Antibody Fv variants against a PaaI family thioesterase

The binder covers a surface of a PaaI family thioesterase from Sphingomonadales that consists mostly of beta strands and neighbouring loops, with nonpolar side chains lying among charged ones. The structures and binding effects described here all come from computation, and none is measured.

Target sequence: MAITLSPYARTMGFETSRDAEGHLLMTMPYSIAMRGRPGFVHGGALAGLLETVAYATLSEALGSDDKAVVKPINVTVSFMRGATEQLTYARATIERLGRRVANVEAIAWQDDPEKPVAVAQMNVMLSR

Starting Fv: VH: EVQLVESGGGLVQPGGSLRLSCAASGFMDDLRYSNWVRQAPGKGLEWVGQIKKLFGEETTHYAESVKGRFTISRDDSKNSLYLQMNSLKTEDTAVYYCARSLLFFPGMRYWGQGTTVTVSS VL: DIVMTQTPLSLSVTPGQPASISCKSSQSLVRVNGYTFLNWVLQKPGQSPQRLIYEVSNRSSGVPDRFSGSGSGTDFTLKISRVEAEDVGVYYCMQNGDGVTFGQGTKLEIK

Predicted complex (target, then binder):
């Protein structure tokens, strides 16, 4: 299934691919426009990546036949490590998918997925 | 790298109480999945219970064998996990391990060295 | 509760030979988003447990590439391509998608 990226995601250069099990993987290239402190990626770019992969993963799980409108309730981002001037990878897991509320977790890393640069937890409303 | 150290084990009579602690140190990832696992002498691993912190909530789950007698809590300001054990039985005799992991990877990434609890008359 | 069943419960292997351990779950371990939280844990003699494999097939940091995990749904396998003396211990499969459940363990010994 093709994932339609938002204008924000396309501007930031986010790309999608699949891991060996077929799960969505999102990649954010480094550009100077996303620099925070010297040598590091701005937290806002990381937060945008996490939100984007979370929505893409949820949209895929709902499928094209589900007409739910996805609306954020809240997003909590924790910044674990400084992200350096290199590619950043992200993926998401749906912890719970109810009829009206979804709980989605997302993780971003550069070198090792078990050593993330940032993680997010999102509560999302599904309006039909 | 995260390191976990359990403490508080010892000898206790049946019906007694004991409180175990698990201190985390080193570089701290967000350790949102926290478990107690025990191993009776000569036996396999047995899950005791879990506290997880997801979506602004802390929830606990317990193995049926300890439900109502054991309580798991955490104190993030001290990077510590606790197991309060009440109404102890001889079958609770075991080495108790804490095992913790990241939000996305609930698979018990980090294990402590264990603390021994002996319940006998 | 999800029951995890390991076979064999004991294995005696000549050094350099392969070994294979099966783990079957009473229910599918696939979560809503398609991830499968099936893990393999090793407890070497006199040591605390250590995770070898997470999410079916991913090796933990520092685990040699002679260890591999595979499987899906309810049927999972841990393989050691060439057993070495340091591989002795008890191997547990563990699911943590719905509560936490360990298999009975498989004791690996060297002939």
């Amino acid at each position: 299934m093709a994932i339609t990226l938002s204008p924000y995601a396309r501007t930031m250069g986010f790309e999608t691919s699949r891991d060996a099990e077929g799960h969505l993987l999102m990649t954010m290239p480094y550009s100077i426009a996303m620099r925070g402190r010297p040598g590091f990626v701005h937290g806002g770019a990381l937060a945008g990546l996490l939100e984007t992969v979370a929505y893409a993963t949820l949209s895929e799980a709902l499928g094209s036949d589900d007409k739910a409108v996805v609306k954020p309730i809240n997003v909590t981002v924790s910044f674990m490590r400084g992200a350096t001037e290199q590619l950043t990878y992200a993926r998401a897991t749906i912890e719970r998918l109810g009829r009206r509320v979804a709980n989605v977790e997302a993780i971003a890393w550069q070198d090792d997925p078990e050593k993330p640069v940032a993680v997010a937890q999102m509560n999302v409303m599904l309006s039909r | 790298e995260v390191q976990l150290v359990e403490s508080g084990g010892g000898l206790v009579q049946p019906g007694g109480s004991l409180r175990l602690s698990c201190a985390a140190s080193g570089f701290m990832d967000d350790l949102r999945y926290s478990n107690w696992v025990r191993q009776a002498p000569g036996k396999g691993l047995e899950w005791v219970g879990q506290i997880k912190k997801l979506f602004g909530e802390e929830t606990t789950h317990y193995a049926e064998s300890v439900k109502g007698r054991f309580t798991i809590s955490r104190d993030d300001s001290k990077n510590s996990l606790y197991l309060q054990m009440n109404s102890l039985k001889t079958e609770d005799t075991a080495v108790y391990y804490c095992a913790r992991s990241l939000l996305f990877f609930p698979g018990m990434r980090y294990w402590g060295q264990g603390t021994t609890v002996t319940v006998s008359s | 509760d999800i029951v995890m069943t390991q076979t064999p419960l004991s294995l005696s292997v000549t050094p350099g030979q392969p070994a294979s351990i099966s783990c079957k779950s009473s229910q599918s371990l696939v979560r809503v988003n398609g991830y499968t939280f099936l893990n393999w844990v090793l407890q070497k003699p006199g040591q605390s447990p250590q995770r070898l494999i997470y999410e079916v097939s991913n090796r933990s940091s520092g685990v040699p590439d002679r260890f591999s995990g595979s499987g899906s749904g309810t049927d999972f396998t841990l393989k050691i391509s060439r057993v070495e003396a340091e591989d002795v211990g008890v191997y547990y499969c563990m699911q943590n998608g719905d509560g936490v459940t360990f298999g009975q363990g498989t004791k690996l010994e060297i002939k």

Numbering runs sequentially along each chain and follows no antibody scheme. At the start, heavy-chain CDR-H3 lies across target Ile107 and its neighbours, CDR-H2 covers target Glu95 and Gln121, and CDR-H1 reaches target Arg81. Light-chain CDR-L1 meets target His23, Thr93 and Ile94, while an arginine from each chain pairs with target Glu114. Each candidate is built on and compared with the reference, the best design up to that point.

Candidate 1. Once heavy-chain Asp29Glu, Tyr33Ala and Leu102Tyr are introduced, predicted binding is neither tighter nor weaker. In CDR-H1, position 29 trades its salt bridge with target Arg81 for contact with Met80, and position 33 loses a marginal contact with target Glu95 and Glu105. In CDR-H3, position 102 moves from target Glu114 to Met80. The whole binder shifts, so gains and losses may cancel. The starting design remains the reference.

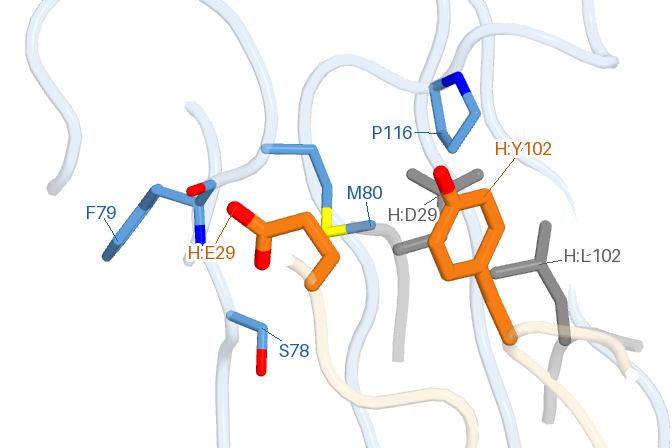
Heavy-chain Asp29Glu and Leu102Tyr near target Met80 and Pro116, with the old binder laid onto the new pose, old side chains in gray, new ones in orange and target residues in blue. These views use one predicted model apiece and draw its polar contacts as dashes; the text counts only contacts that most of the models share.

Candidate 2. Light-chain Asn33Asp is predicted to favor complex formation by a large margin. This CDR-L1 residue stays against target Ile94 but exchanges a hydrogen bond to Thr93 for one to the Ile94 backbone. Light-chain Arg31 also bonds to that backbone, and heavy-chain Tyr33 gains a bond to target Glu105. A short carboxylate is a good acceptor for a backbone NH and may fix the loop against the strand. This candidate becomes the reference.

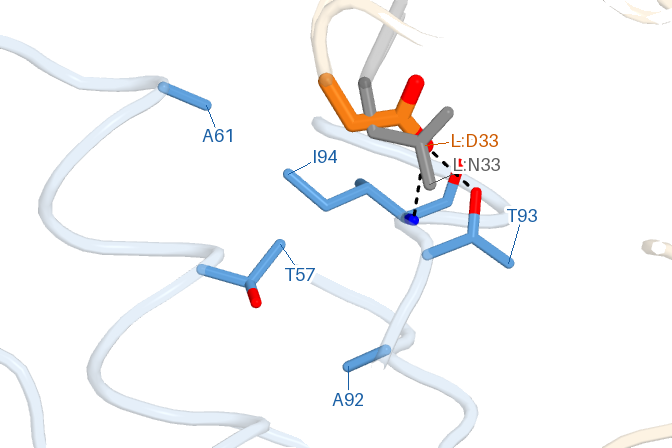
Light-chain Asn33Asp beside target Ala92, Thr93 and Ile94.

Candidate 3. Relative to the reference, the design with heavy-chain Asp30Ile, Lys53Val and Leu54Asp is predicted to bind worse. In CDR-H2, Leu54 rests on target Glu95, whereas aspartate puts a negative charge near both Glu95 and Glu105. Heavy-chain positions 30 and 53 have little or no target contact before or after. Repulsion is therefore the plausible cause, though it is not tested alone. The swaps are dropped.

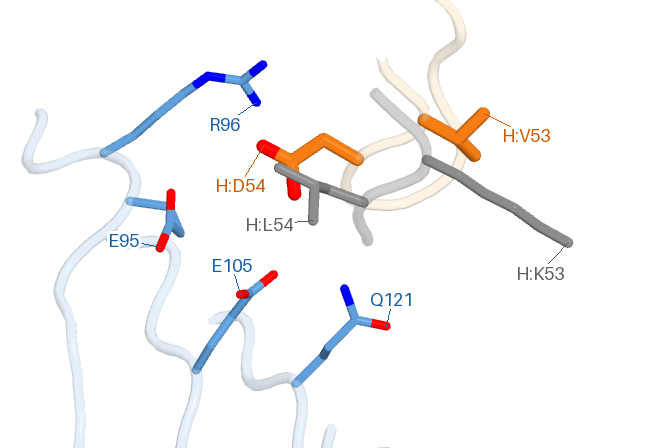
Heavy-chain Leu54Asp and Lys53Val with target Glu95, Glu105 and Gln121.

Candidate 4. With light-chain Tyr54His in place, the Fv is predicted to become a weaker binder. Either ring at this framework position lies against target Glu114, but the smaller histidine may cover it less well. Farther away, light-chain Val32 and Tyr35 lose contact with target Ile94 and His23, respectively. A salt bridge gained between light-chain Arg31 and target Glu95 apparently does not compensate. Tyrosine stays.

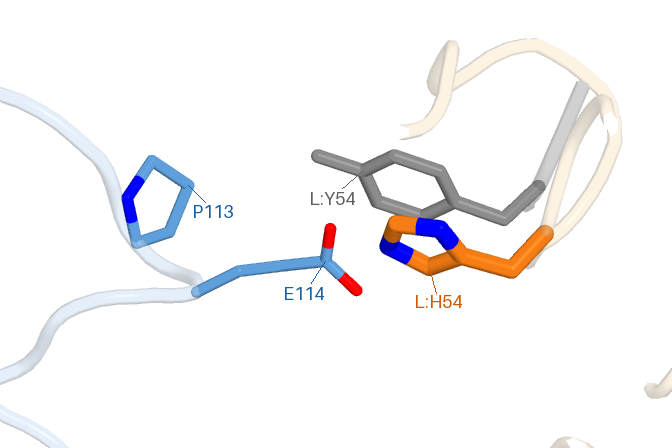
Light-chain Tyr54His next to target Pro113 and Glu114.

Candidate 5. Heavy-chain Phe105Tyr with light-chain Tyr54Arg is expected to leave complex formation essentially unaffected. The CDR-H3 ring keeps target Ile107 but leaves Arg91 and Thr93 for Pro113 and Glu114, hydrogen bonding to the Pro113 backbone. The new light-chain arginine forms a salt bridge with target Glu114 but also approaches the positive Arg91. Each swap seems to bring a cost along with its gain, and neither is kept.

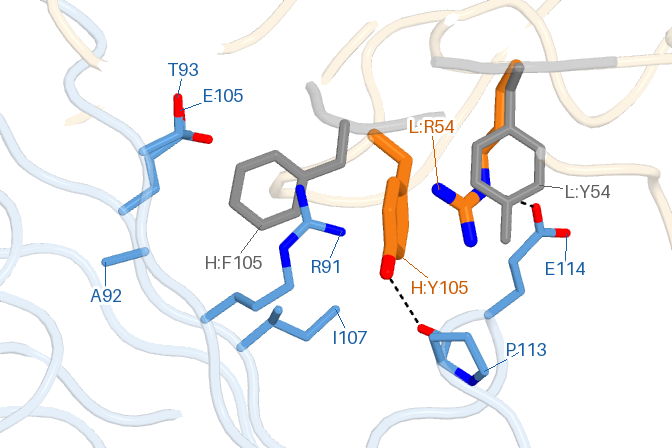
Heavy-chain Phe105Tyr and light-chain Tyr54Arg among target Arg91, Ile107, Pro113 and Glu114.

Candidate 6. Compared with the reference, heavy-chain Met28Thr plus Asp29Glu weakens predicted binding. Position 28 of CDR-H1 has no lasting target contact in either form. Its neighbour loses the salt bridge to target Arg81 and only grazes Met80. Glutamate also misses that bridge in candidate 1, which suggests that the pairing depends on length as well as charge; the other swaps there may mask the cost. The reference is unchanged.

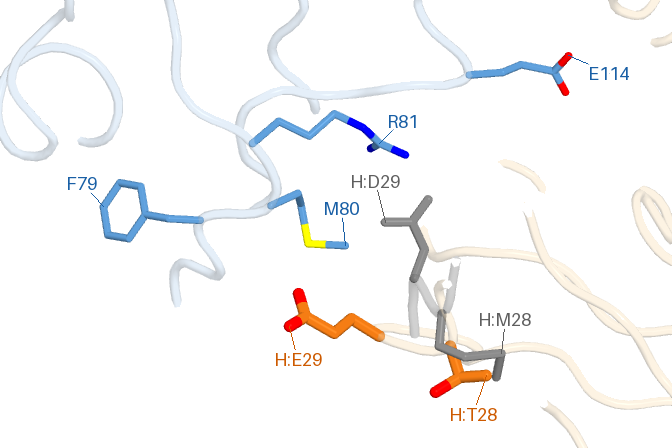
Heavy-chain Asp29Glu and Met28Thr near target Met80 and Arg81.

Candidate 7. Once light-chain Asp33Ala is introduced, modelled binding becomes weaker. Alanine has no side-chain acceptor for the target Ile94 backbone and only skims His23, Ala61 and Ile94. Light-chain Arg31 loses its bond to the same backbone, supporting the idea that aspartate organizes this part of the loop. Aspartate is retained.

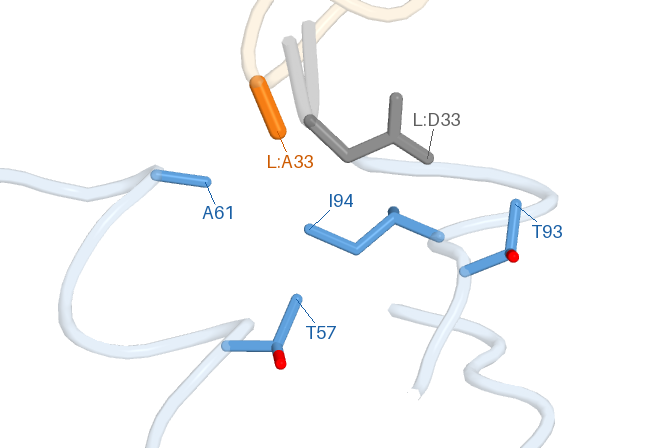
Light-chain Asp33Ala facing target Ala61, Thr93 and Ile94.

Candidate 8. Heavy-chain Phe55His and Phe104Ile, together with light-chain Tyr35Arg, are predicted to favor complex formation. In CDR-H2, histidine leaves the phenylalanine's contacts with target Glu95 and Glu105, lies along Gln121 to Asn123, and hydrogen bonds to Asn74 and Thr76. A polar ring plausibly suits these polar neighbours. In CDR-H3, Phe104 is only loosely engaged in the reference, whereas Ile104 sits against target Glu105 and bonds to it through its own backbone. Light-chain Arg35 keeps target His23 and bonds to the Ala92 backbone, but gives up packing with Arg91 and Thr93 and brings like charge near Arg91. No single swap can take the credit, and all three pass into the new reference.

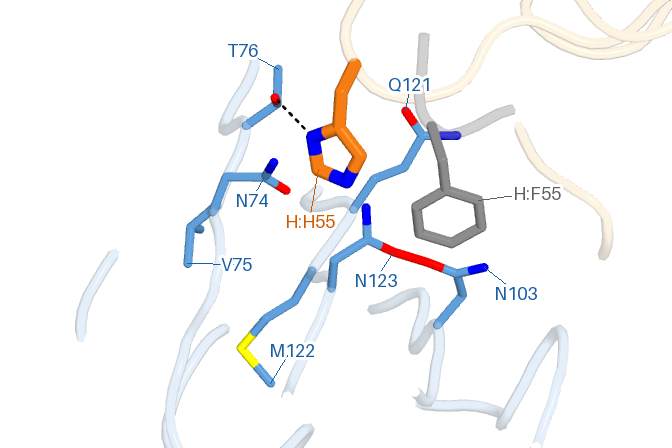
Heavy-chain Phe55His with target Asn74, Thr76, Gln121 and Asn123.

Candidate 9. Relative to the reference, the combination of heavy-chain Phe105Ser with light-chain Arg35Thr and Ser57Tyr is expected to bind worse. The phenylalanine spans target Arg91, Ala92, Thr93, Glu105 and Ile107, a surface that serine is too small to cover. Light-chain Thr35 loses the bond to target Ala92 and hardly reaches His23. In CDR-L2, Tyr57 replaces a hydrogen bond to target Glu21 with simple contact. Lost aromatic coverage is a reasonable explanation, but all three may contribute. None is kept.

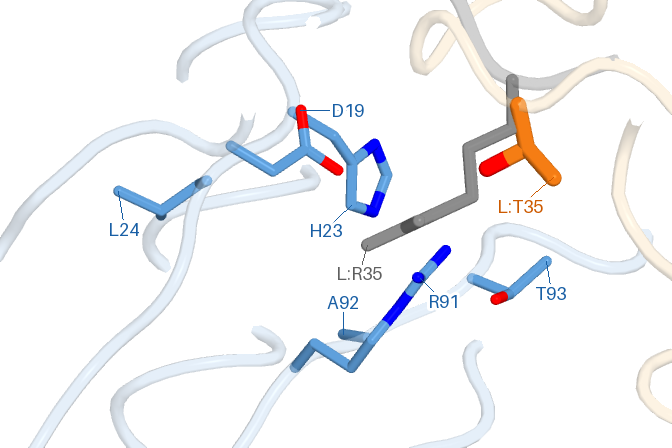
Light-chain Arg35Thr near target His23, Arg91, Ala92 and Thr93.

Candidate 10. With heavy-chain Arg32Phe and Lys52Leu and light-chain Asp33Glu introduced, the Fv is expected to be a far weaker binder. In the reference, these residues respectively hydrogen bond to target Ser78, pair with Glu95, and bond to Thr93 and the Ile94 backbone. The candidate cannot be placed reliably on the target, so its new contacts are unknown. Making two polar anchors nonpolar while lengthening a third may be too disruptive. The reference stands.

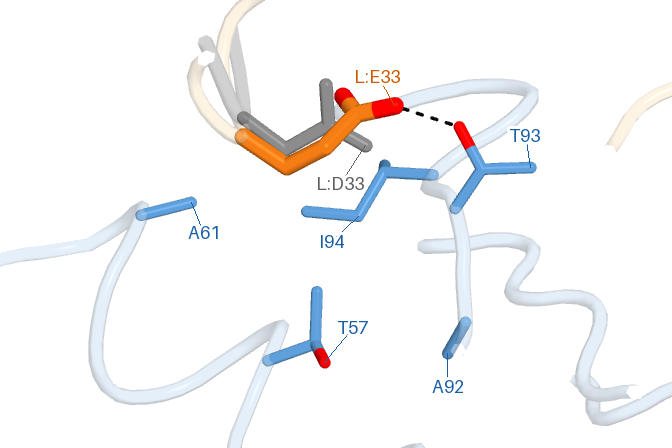
Light-chain Asp33Glu with target Ala92, Thr93 and Ile94.

Candidate 11. Heavy-chain Lys53His with light-chain Ser60His is computed to disfavor complex formation. The CDR-H2 residue loses the bond from its backbone to target Gln121. In CDR-L2, histidine bonds to target Glu114, which the serine scarcely reaches, but neighbouring light-chain Ser61 loses its bonds to target Asp112 and Glu114. The larger side chain may be gaining contact at its neighbour's expense. Both swaps are set aside.

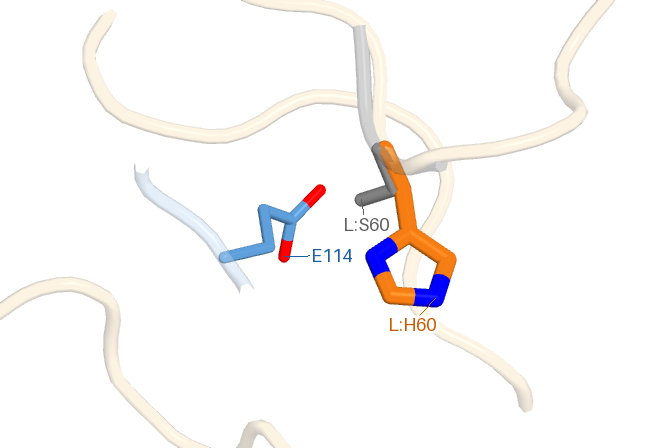
Light-chain Ser60His beside target Glu114.

Candidate 12. Against the reference, the design with light-chain Arg35Ile and Ser61Ala is predicted to bind far worse. Isoleucine contacts target His23 and Thr93 but lacks the arginine's bond to the Ala92 backbone. Alanine removes a hydroxyl from CDR-L2, and that position's bonds to target Asp112 and Glu114 disappear. Nonpolar contact seems a poor exchange for these hydrogen bonds, although the two effects cannot be separated. Neither swap carries forward.

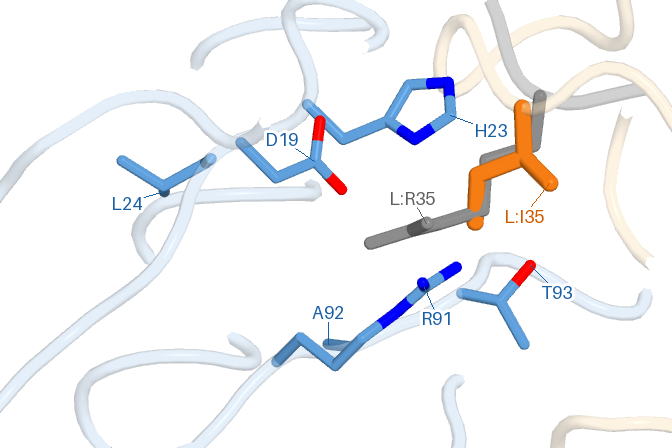
Light-chain Arg35Ile near target His23, Ala92 and Thr93.

Candidate 13. Once heavy-chain Arg109Lys and light-chain Asn58Leu are introduced, computed binding stays about the same. The CDR-H3 lysine replaces a salt bridge to target Glu114 with a hydrogen bond to its backbone, perhaps a comparable trade. Light-chain position 58 remains peripheral, brushing target Glu21 before and Arg91 after. The reference does not change.

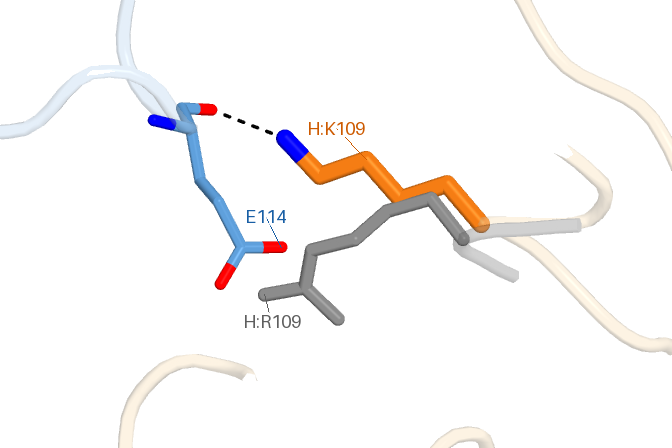
Heavy-chain Arg109Lys next to target Glu114.

Candidate 14. Heavy-chain Leu103Phe with light-chain Arg31Thr is expected to disfavor complex formation by a large margin. The CDR-H3 leucine fits among target Glu105, Val119 and Gln121, and the CDR-L1 arginine bonds to the backbone of target Ile94 and Glu95. Neither replacement holds any stable contact, and nearby heavy-chain residues lose theirs with target Met80, Glu105 and Gln121. The ring may be too bulky and the threonine too short. Both are dropped.

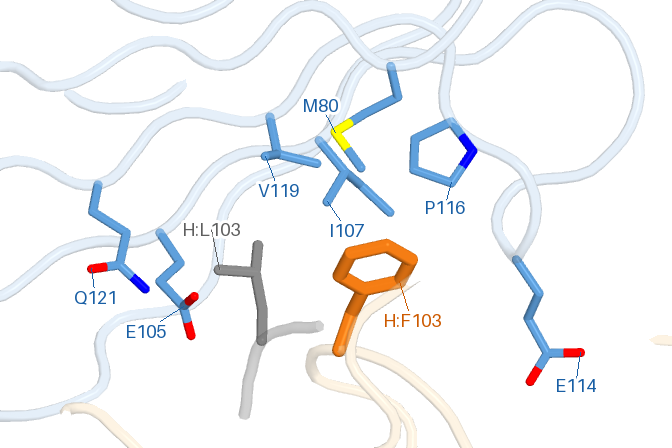
Heavy-chain Leu103Phe with target Glu105, Ile107, Val119 and Gln121.

Candidate 15. Relative to the reference, the design with heavy-chain Pro106Ser and light-chain Arg35Tyr is predicted to bind better. In CDR-H3, a proline that only grazes target Arg91 gives way to a serine that hydrogen bonds to Glu114. The restored light-chain tyrosine gives up the bond to target Ala92 but lies across His23, Arg91 and Thr93 without bringing like charge to Arg91. The new bond, the relief of repulsion or both could explain the gain. This candidate becomes the reference.

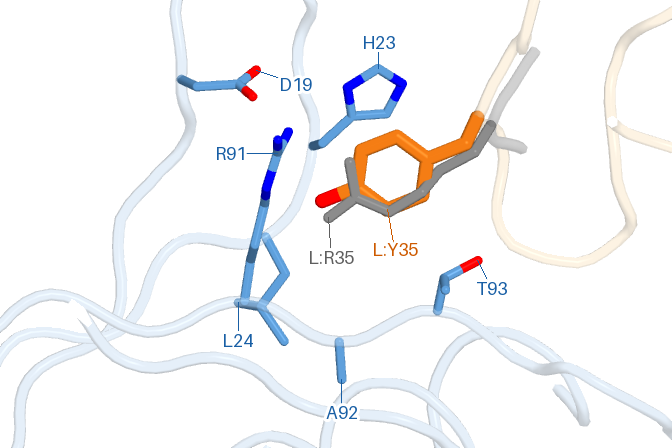
Light-chain Arg35Tyr beside target His23, Arg91 and Thr93.

Candidate 16. Once light-chain Asp33Gly is introduced, the Fv is predicted to become a far weaker binder. The hydrogen bonds to target Thr93 and the Ile94 backbone vanish, leaving only faint contact with His23, Ala61 and Ile94. Like alanine, glycine lacks the carboxylate, and it may also loosen CDR-L1. Aspartate stays.

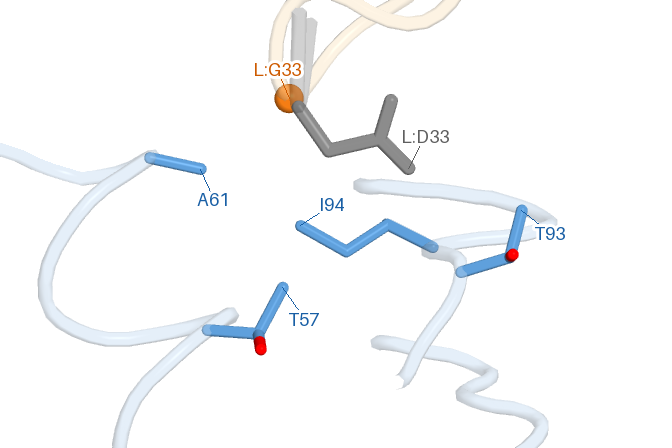
Light-chain Asp33Gly facing target Ala61, Thr93 and Ile94.

Candidate 15 is the best design overall and is predicted to bind far better than the start. It carries heavy-chain Phe55His, Phe104Ile and Pro106Ser and light-chain Asn33Asp, with light-chain position 35 back at its starting tyrosine.

Final Fv: VH: EVQLVESGGGLVQPGGSLRLSCAASGFMDDLRYSNWVRQAPGKGLEWVGQIKKLHGEETTHYAESVKGRFTISRDDSKNSLYLQMNSLKTEDTAVYYCARSLLIFSGMRYWGQGTTVTVSS VL: DIVMTQTPLSLSVTPGQPASISCKSSQSLVRVDGYTFLNWVLQKPGQSPQRLIYEVSNRSSGVPDRFSGSGSGTDFTLKISRVEAEDVGVYYCMQNGDGVTFGQGTKLEIK

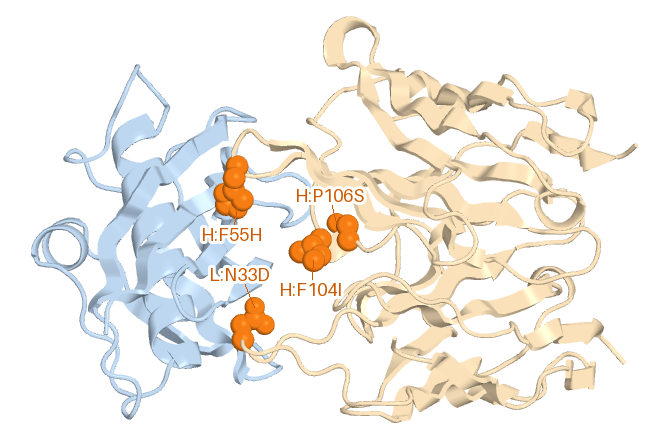
The whole final complex, with the target in pale blue, the binder in pale orange and the side chains that differ from the start as orange spheres.

On this target, the predictions most clearly favor a short carboxylate at light-chain position 33, against target Thr93 and Ile94. Aspartate outranks asparagine, alanine and glycine in single swaps. Around it, the predictions favor long, hydrogen-bonding light-chain Arg31 and, on evidence from combined swaps, a neutral aromatic at light-chain position 35 over target His23 and Arg91.

Over target Ile107, the favored design places leucine at heavy-chain position 103 and an aromatic ring at 105. Near target Glu95 and Glu105 it uses positive heavy-chain Lys52 and uncharged Leu54, with polar heavy-chain His55 beside target Gln121 and Asn123. Target Glu114 is met by hydrogen-bond donors and positive charges: heavy-chain Ser106 and Arg109, and light-chain Arg51 and Tyr54, the last preferred to histidine in a single swap. Heavy-chain Asp29 pairs with target Arg81 where glutamate does not.

The predictions argue against stripping the side chain from light-chain Asp33. Less certainly, because the swaps come in groups, they also disfavor an acid at heavy-chain position 54, extra bulk at heavy-chain 103, a small residue at heavy-chain 105, and exchanging established hydrogen bonds or salt bridges for nonpolar side chains.